Target, a PRD domain protein from Clostridia: MDINNRIKILYDGGVIDGKVRDLALKTAAWLSQMGINVEDEKGNMFITHLAMSFQRIKDGNTVEALEDFIIDELQNNKNYPKAQDFIDFIEKEGKIKLPESEKGYILLHICSLMEKEC

Starting design, an 86-residue minibinder: MSDEEMEEAFREESEKAERELNRLFDEALRTGEFTKELLKKLKQLLGEWLEFAFGMIDEDPAFEDAAIEIAERIIDRISEVRRRLQ

Backbone model:
Amino acid sequence: MDINNRIKILYDGGVIDGKVRDLALKTAAWLSQMGINVEDEKGNMFITHLAMSFQRIKDGNTVEALEDFIIDELQNNKNYPKAQDFIDFIEKEGKIKLPESEKGYILLHICSLMEKEC
Amino acid sequence: MSDEEMEEAFREESEKAERELNRLFDEALRTGEFTKELLKKLKQLLGEWLEFAFGMIDEDPAFEDAAIEIAERIIDRISEVRRRLQ
């Protein structure tokens, strides 16, 4: 099941709303334009989790922040600047402010995705 | 995970999802109370199921048909609650 069909079923069931659906799809397109493969199973799952995270943030639910040593290692990742550009894109396109705890998790996962792409 | 372990996990999570679906909807039928809280719980159930199911489909596409069948049952109940709230 491809990412478009996964997002559609989340939307049809009301797990995500239309604005979250649109942001998730635009985010996937942005990653593809930046040369990051989002068509494999890891990319599909990342976009799925991202869409659900956007809806949680919109609903006012948050996660616990990452530990400081994890954040420090993340800041040393070679892909960290591009991961920050990704965060900036999300906040501008979605007209939202991501909680710091959610930023940490998003940065962790996108850096991992960027490292495992060849 | 072995194929046997994946099949067992899928069966267990399917049964758990179906029990929770039935519990929530049967309670609403008994009380006649179809509420926004029920709708929220059903949407949460669907989201939790889909997160699990997409992971299983990524490991083995053979799970797709069964996984979608369960999702569609949950969506049908969501649709029914939406209609009764109008």

The site on the target was mostly helical. Met1, Ile9, Leu10, Val15, Met45 and Met52 offered nonpolar surface, Gly13 and Gly14 exposed backbone, and Arg6, Asp12, Glu41, Asn44, Thr48 and His49 supplied polar groups. The binder faced it with helices 2 and 3.

All structures and binding effects here were computed by a predictive model, and none was measured at the bench. Each round made substitutions in the template, the best binder design up to that point.

## Round 1: positions 43 and 79

Glutamine went in place of Lys43, which rested against target Gly14, and asparagine in place of Ser79, which had no lasting contact. The variant was expected to be a stronger binder and became the template. Gln43 still met Gly14 and Asn79 stayed free, so the contacts did not explain the gain.

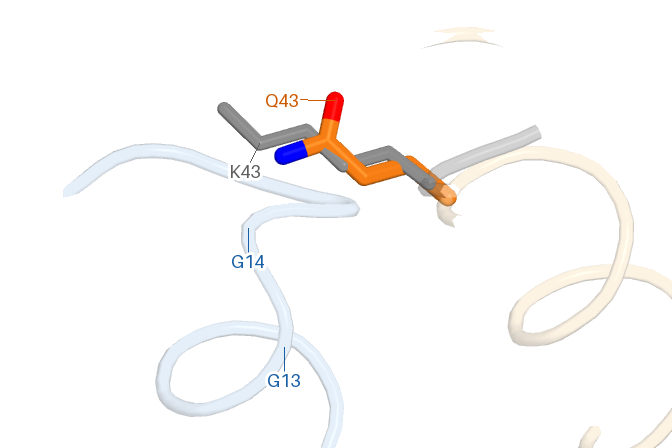
Glutamine (orange) in place of Lys43 (gray), with target Gly13 and Gly14 in blue. Throughout, dashed lines are the polar contacts of just the one model drawn; the text follows the consensus of the predictions, so the two can differ.

## Round 2: positions 54 and 79

This round put leucine in place of Phe54, which lay against target Met1, Arg6, Ile9 and Thr48, and lysine in place of the unengaged Asn79. A much weaker binder was expected. It could not be placed reliably, perhaps because leucine lacked the ring's broad packing surface.

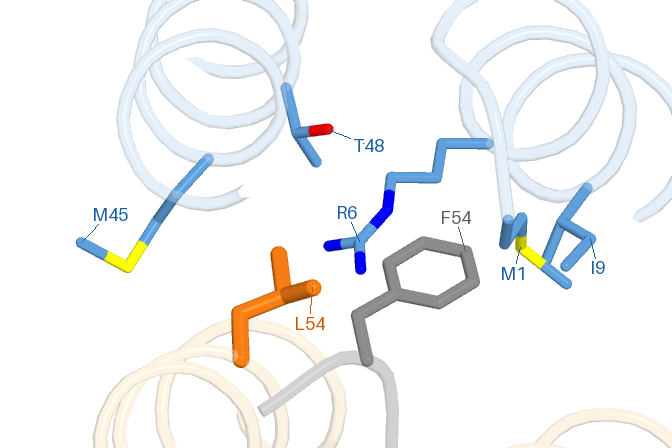
Leucine in place of Phe54, with target Met1, Arg6, Ile9, Met45 and Thr48.

## Round 3: positions 55, 58 and 71

Tryptophan went in place of Gly55 and leucine in place of Ala71, residues that grazed target Met45 and Ile9, respectively. Histidine went in place of Asp58, which formed a salt bridge with target Arg6. The result was expected to bind much more weakly. No dependable pose emerged; added bulk or the lost charge pair could have been responsible.

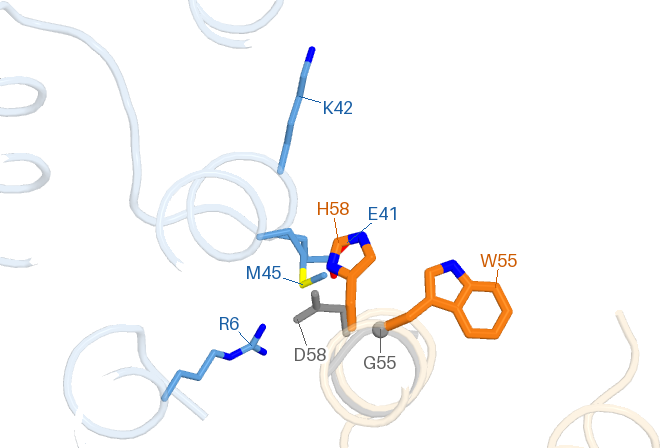
Histidine in place of Asp58 and tryptophan in place of Gly55, overlaid on the earlier pose with target Arg6, Glu41 and Met45.

## Round 4: positions 43 and 54

Lysine returned in place of Gln43, beside target Gly14, with tryptophan in place of Phe54, which reached target Met1, Arg6, Ile9 and Thr48. This was expected to be a much weaker binder. Trp54 traded Met1 and Ile9 for target Leu10, while binder Leu50 lost Leu10 and binder Ile75 lost Ile9. The larger ring probably displaced its neighbors.

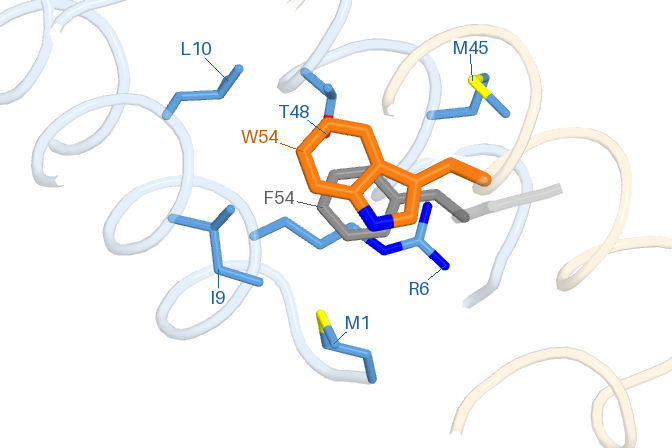
Tryptophan in place of Phe54, with target Met1, Arg6, Ile9, Leu10 and Thr48.

## Round 5: positions 71 and 82

Helix 3 received glycine in place of Ala71, which brushed target Ile9, and serine in place of Arg82, which hydrogen-bonded to the backbone of target Asp12. Expected binding was about the same, and the template was kept. Both contacts vanished, suggesting that neither contributed much.

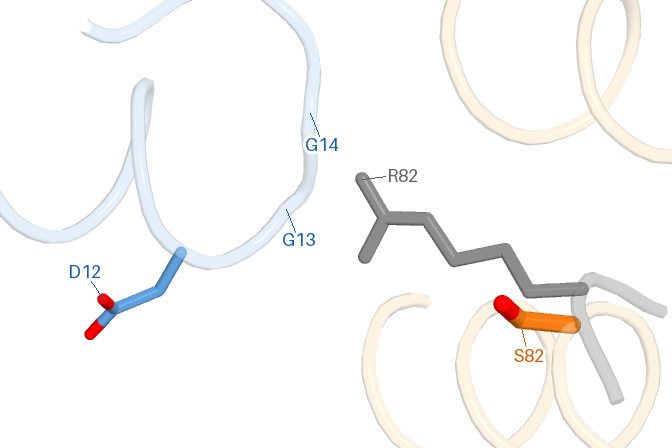
Serine in place of Arg82, with target Asp12, Gly13 and Gly14.

## Round 6: positions 55 and 58

Glutamate went in place of Gly55, which grazed target Met45, and asparagine in place of Asp58, which paired with target Arg6 and lay against target Glu41. The variant, expected to be a stronger binder, became the template.

Binder Glu55 and Phe54 now both packed against Met45, and Asn58 hydrogen-bonded to target Arg6 and Asn44. A neutral amide plausibly suited a spot beside acidic Glu41, although binder Glu59 now sat near that same charge. Neither substitution was tested alone.

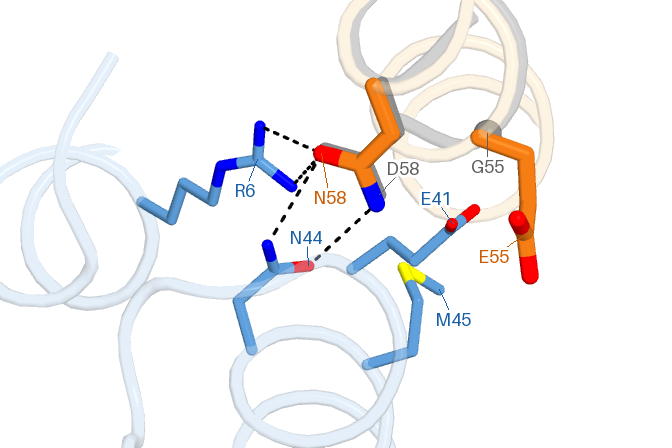
Asparagine in place of Asp58 and glutamate in place of Gly55, with target Arg6, Glu41, Asn44 and Met45.

## Round 7: positions 57, 58 and 68

Valine went in place of both Ile57, which skimmed target Arg6, and Ile68, which leaned on target Met1. Aspartate went in place of Asn58, the partner of target Arg6 and Asn44. A weaker binder was expected. Asp58 regained the Arg6 salt bridge but lost Asn44, Val68 scarcely reached Met1, and binder Phe54 left target Met45. Any of these losses might have mattered.

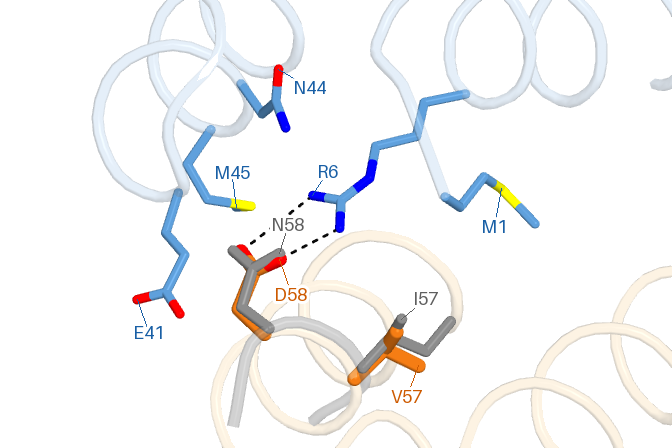
Aspartate in place of Asn58 and valine in place of Ile57, with target Met1, Arg6, Glu41 and Asn44.

## Round 8: positions 51 and 55

The substitutions were aspartate in place of Glu51, which contacted target His49 and Met52, and tryptophan in place of Glu55, which rested on target Met45. The variant was expected to be a comparable binder and was not adopted. Asp51 kept the hydrogen bond to His49, but packing thinned at both positions. A regained contact between binder Phe54 and target Ile9 may have compensated.

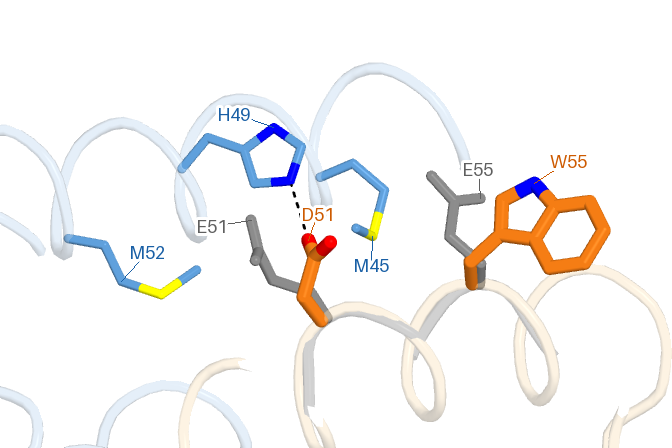
Aspartate in place of Glu51 and tryptophan in place of Glu55, with target Met45, His49 and Met52.

## Round 9: positions 55 and 64

Lysine went in place of both Glu55, on target Met45, and Glu64, which hydrogen-bonded to the backbone of target Met1. Binding was expected to be much weaker. Lys55 stayed on Met45, but Lys64 disengaged, and three other binder residues lost partners: Phe54 lost Met45, Asn58 lost Asn44 and Ile75 lost Ile9. Reversing two charges may have shifted the whole interface.

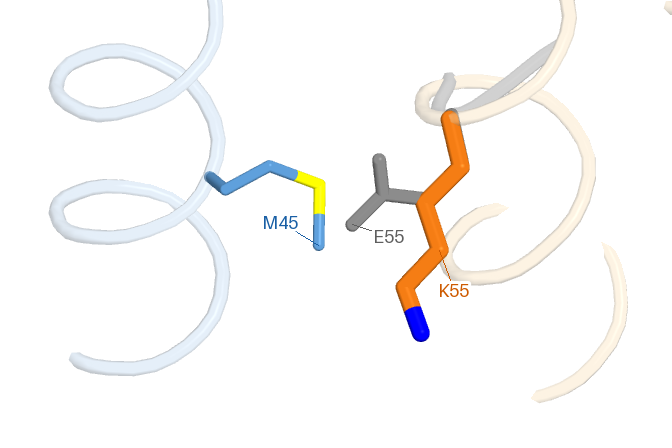
Lysine in place of Glu55, with target Met45.

## Round 10: positions 58 and 82

Isoleucine went in place of Asn58, bonded to target Arg6 and Asn44, and glycine in place of Arg82, bonded to target Asp12. The design was expected to be a much weaker binder. Its position was uncertain. Since Arg82 had seemed dispensable, the lost amide was the likelier cause, though glycine could also have loosened helix 3.

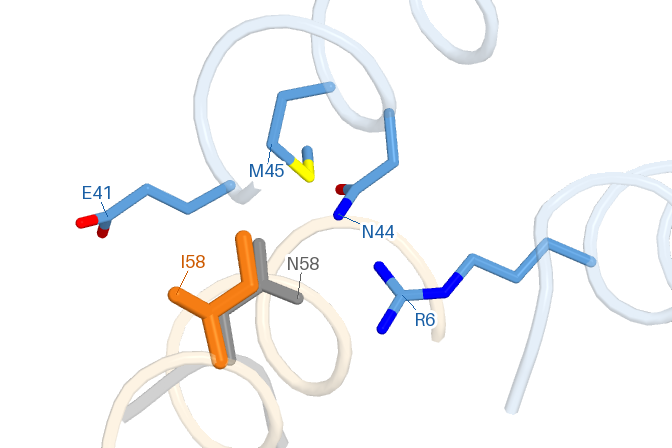
Isoleucine in place of Asn58, overlaid on the earlier pose with target Arg6, Glu41 and Asn44.

## Round 11: positions 54, 58 and 68

This round combined leucine in place of Phe54, serine in place of Asn58 and glutamate in place of Ile68. Together the old residues had covered target Met1, Arg6, Glu41, Asn44, Met45 and Thr48. A much weaker binder was expected. The pose changed, with Leu54 against target Met45, Phe46, His49 and His109, and Glu68 paired with Arg6. The original anchoring had apparently given way.

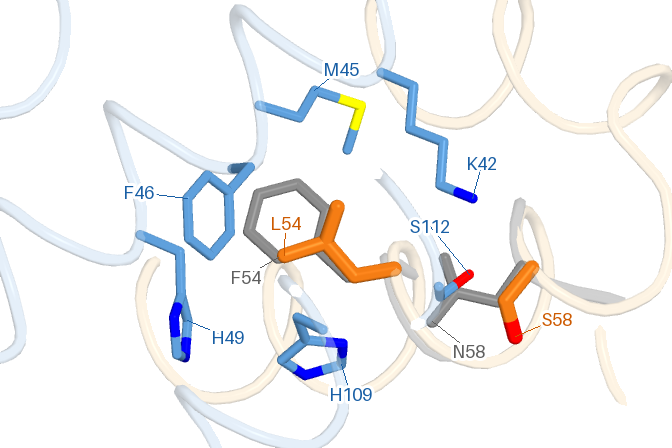
Leucine in place of Phe54 and serine in place of Asn58, with the old binder overlaid on the new pose near target Lys42, Phe46, His109 and Ser112.

## Round 12: positions 47 and 75

Phenylalanine went in place of Gly47, lightly touching target Val15 and Met52, and leucine in place of Ile75, seated on target Ile9 and Gly13. The pair was expected to weaken binding greatly. No convincing complex resulted, possibly because position 47 had no room for a ring.

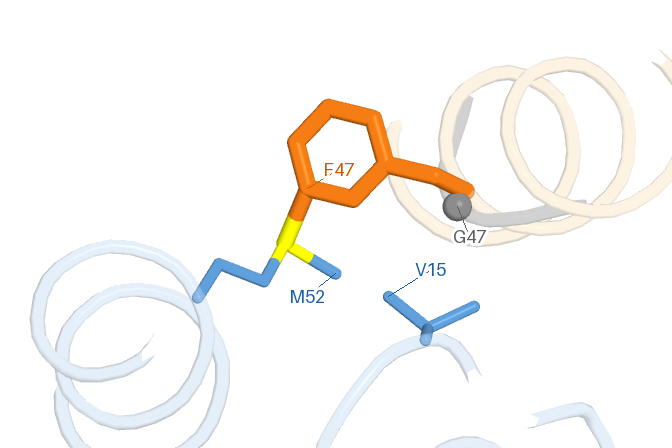
Phenylalanine in place of Gly47, with target Val15 and Met52.

## Round 13: positions 54 and 55

Alanine went in place of Phe54, then touching target Met1, Arg6, Met45 and Thr48, and isoleucine in place of Glu55, also on Met45. The variant was expected to be a much weaker binder. It found no reliable placement, consistent with the loss of a central aromatic anchor.

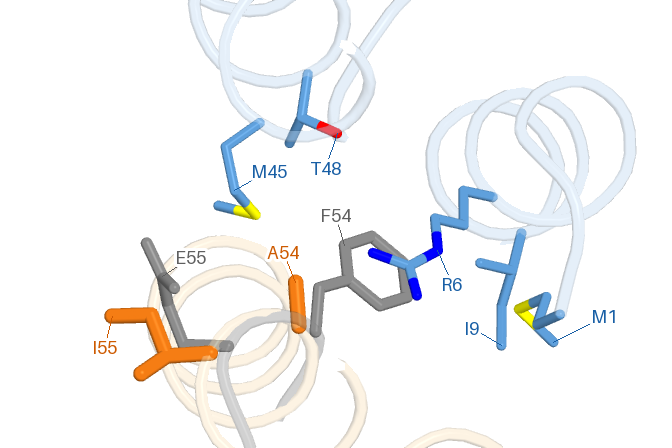
Alanine in place of Phe54 and isoleucine in place of Glu55, overlaid on the earlier pose with target Met1, Arg6, Met45 and Thr48.

## Round 14: positions 47 and 75

The binder took alanine in place of Gly47, near target Val15 and Met52, and asparagine in place of Ile75, on target Ile9 and Gly13. Much weaker binding was expected. Ala47 packed against Val15, but Asn75 only skimmed target Asp12 and Gly13, and hydrogen bonds to target His49 and Asn44 disappeared. Lost nonpolar packing at 75 or crowding at 47 could have unseated the helices.

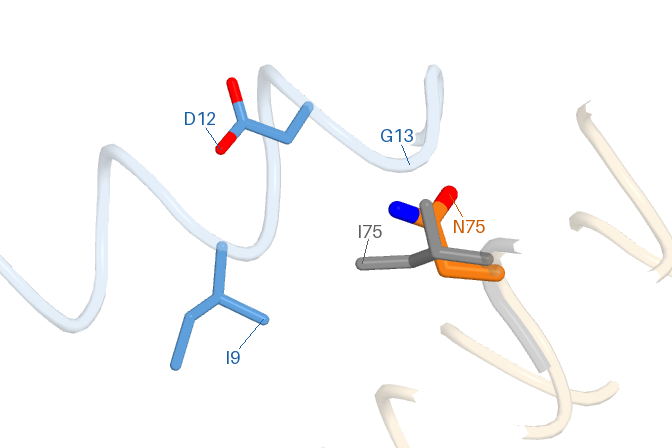
Asparagine in place of Ile75, with target Ile9, Asp12 and Gly13.

## Round 15: positions 50, 57 and 59

Alanine went in place of Leu50, which lay on target Ile9 and Leu10, glutamate in place of Ile57, which skimmed target Arg6, and lysine in place of Glu59, near target Glu41. This was expected to be a stronger binder and became the template.

Glu57 formed a salt bridge with Arg6 and a hydrogen bond to the backbone of target Met1, while Lys59 paired with Glu41. Binder Phe54 gained Ile9 and a backbone hydrogen bond to Arg6. Better charge matching probably outweighed reduced packing at binder positions 50, 55 and 75, and binder Glu55's new proximity to Glu41.

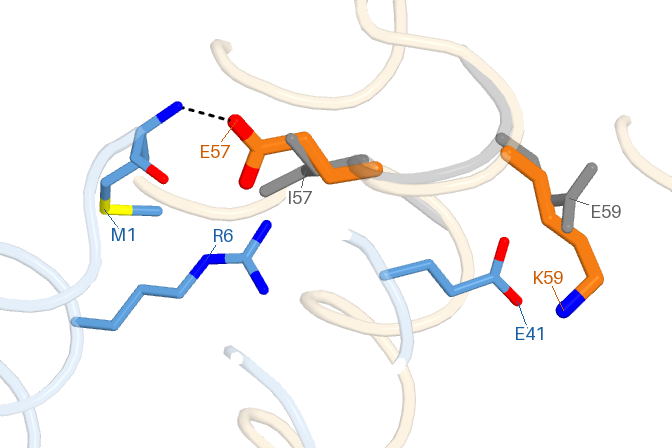
Glutamate in place of Ile57 and lysine in place of Glu59, with target Met1, Arg6 and Glu41.

## Round 16: positions 58 and 72

Aspartate went in place of both Asn58, bonded to target Arg6 and Asn44, and Glu72, which had no lasting contact. A weaker binder was expected. As in round 7, Asp58 paired with Arg6 but lost Asn44, and binder Phe54 left target Met45. Asp72 remained unengaged, pointing to position 58 as the likely cause.

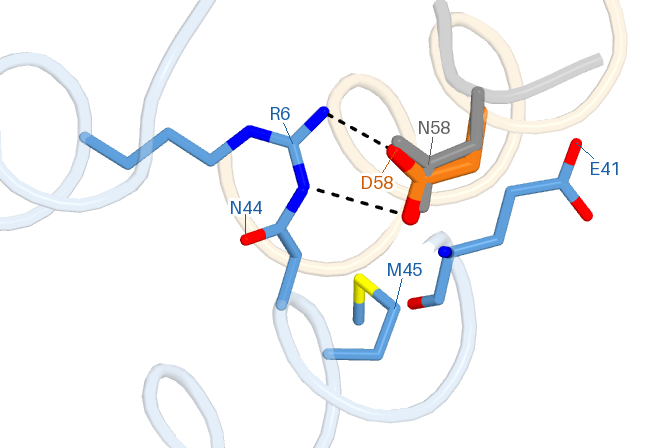
Aspartate in place of Asn58, with target Arg6, Glu41, Asn44 and Met45.

## Round 17: positions 43, 51 and 58

Glutamate went in place of Gln43, on target Gly13 and Gly14; glutamine in place of Glu51, on target His49 and Met52; and isoleucine in place of Asn58, bonded to target Arg6 and Asn44. The variant was expected to be a much weaker binder. It adopted another pose, with Glu43 near acidic target Asp12, Gln51 disengaged and Ile58 against target Asn61. The lost hydrogen bonds had probably helped orient helix 2.

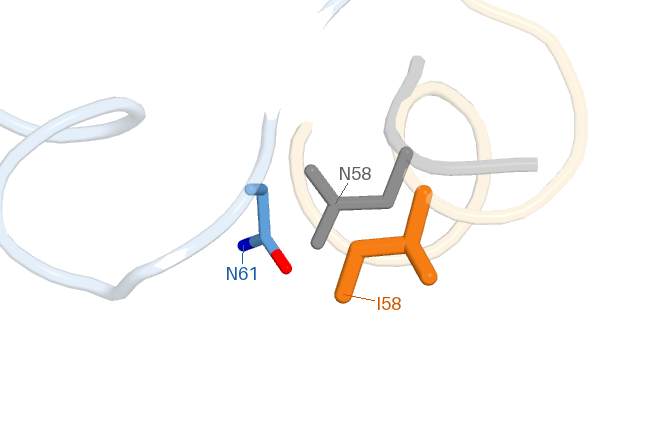
Isoleucine in place of Asn58, with the old binder overlaid on the new pose near target Asn61.

## What the predictions favored

The best design came from round 15 and was expected to be a much stronger binder than the start. It carried Gln43, Ala50, Glu55, Glu57, Asn58, Lys59 and Asn79.

Final design: MSDEEMEEAFREESEKAERELNRLFDEALRTGEFTKELLKKLQQLLGEWAEFAFEMENKDPAFEDAAIEIAERIIDRINEVRRRLQ

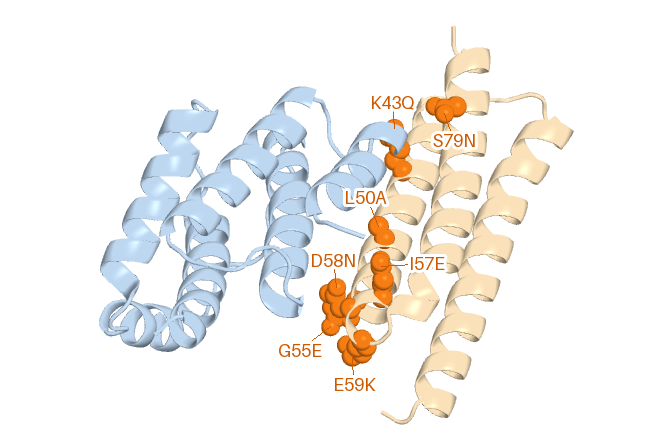
The final complex, with the target pale blue, the binder pale orange and side chains changed from the start as orange spheres.

The predictions favored an interface carried by binder helix 2, although substitutions always came in groups, leaving individual roles inferred. At its center was phenylalanine at 54, against target Met1, Arg6, Ile9, Met45 and Thr48. Around it, the preferred side chains were a neutral amide at 58 for target Arg6 and Asn44, an acid at 57 for Arg6, a base at 59 for target Glu41, and either acid at 51 for target His49. Binder Gln43 and Leu46 covered target residues 13 to 15, while helix 3 added Glu64 and Ile68 against target Met1, and Ile75 beside target Asp12.

The changes to avoid, each seen in variants predicted to bind more weakly, were leucine, alanine or tryptophan at 54, aspartate or isoleucine at 58, paired lysines at 55 and 64, and enlarging Gly47 while replacing Ile75.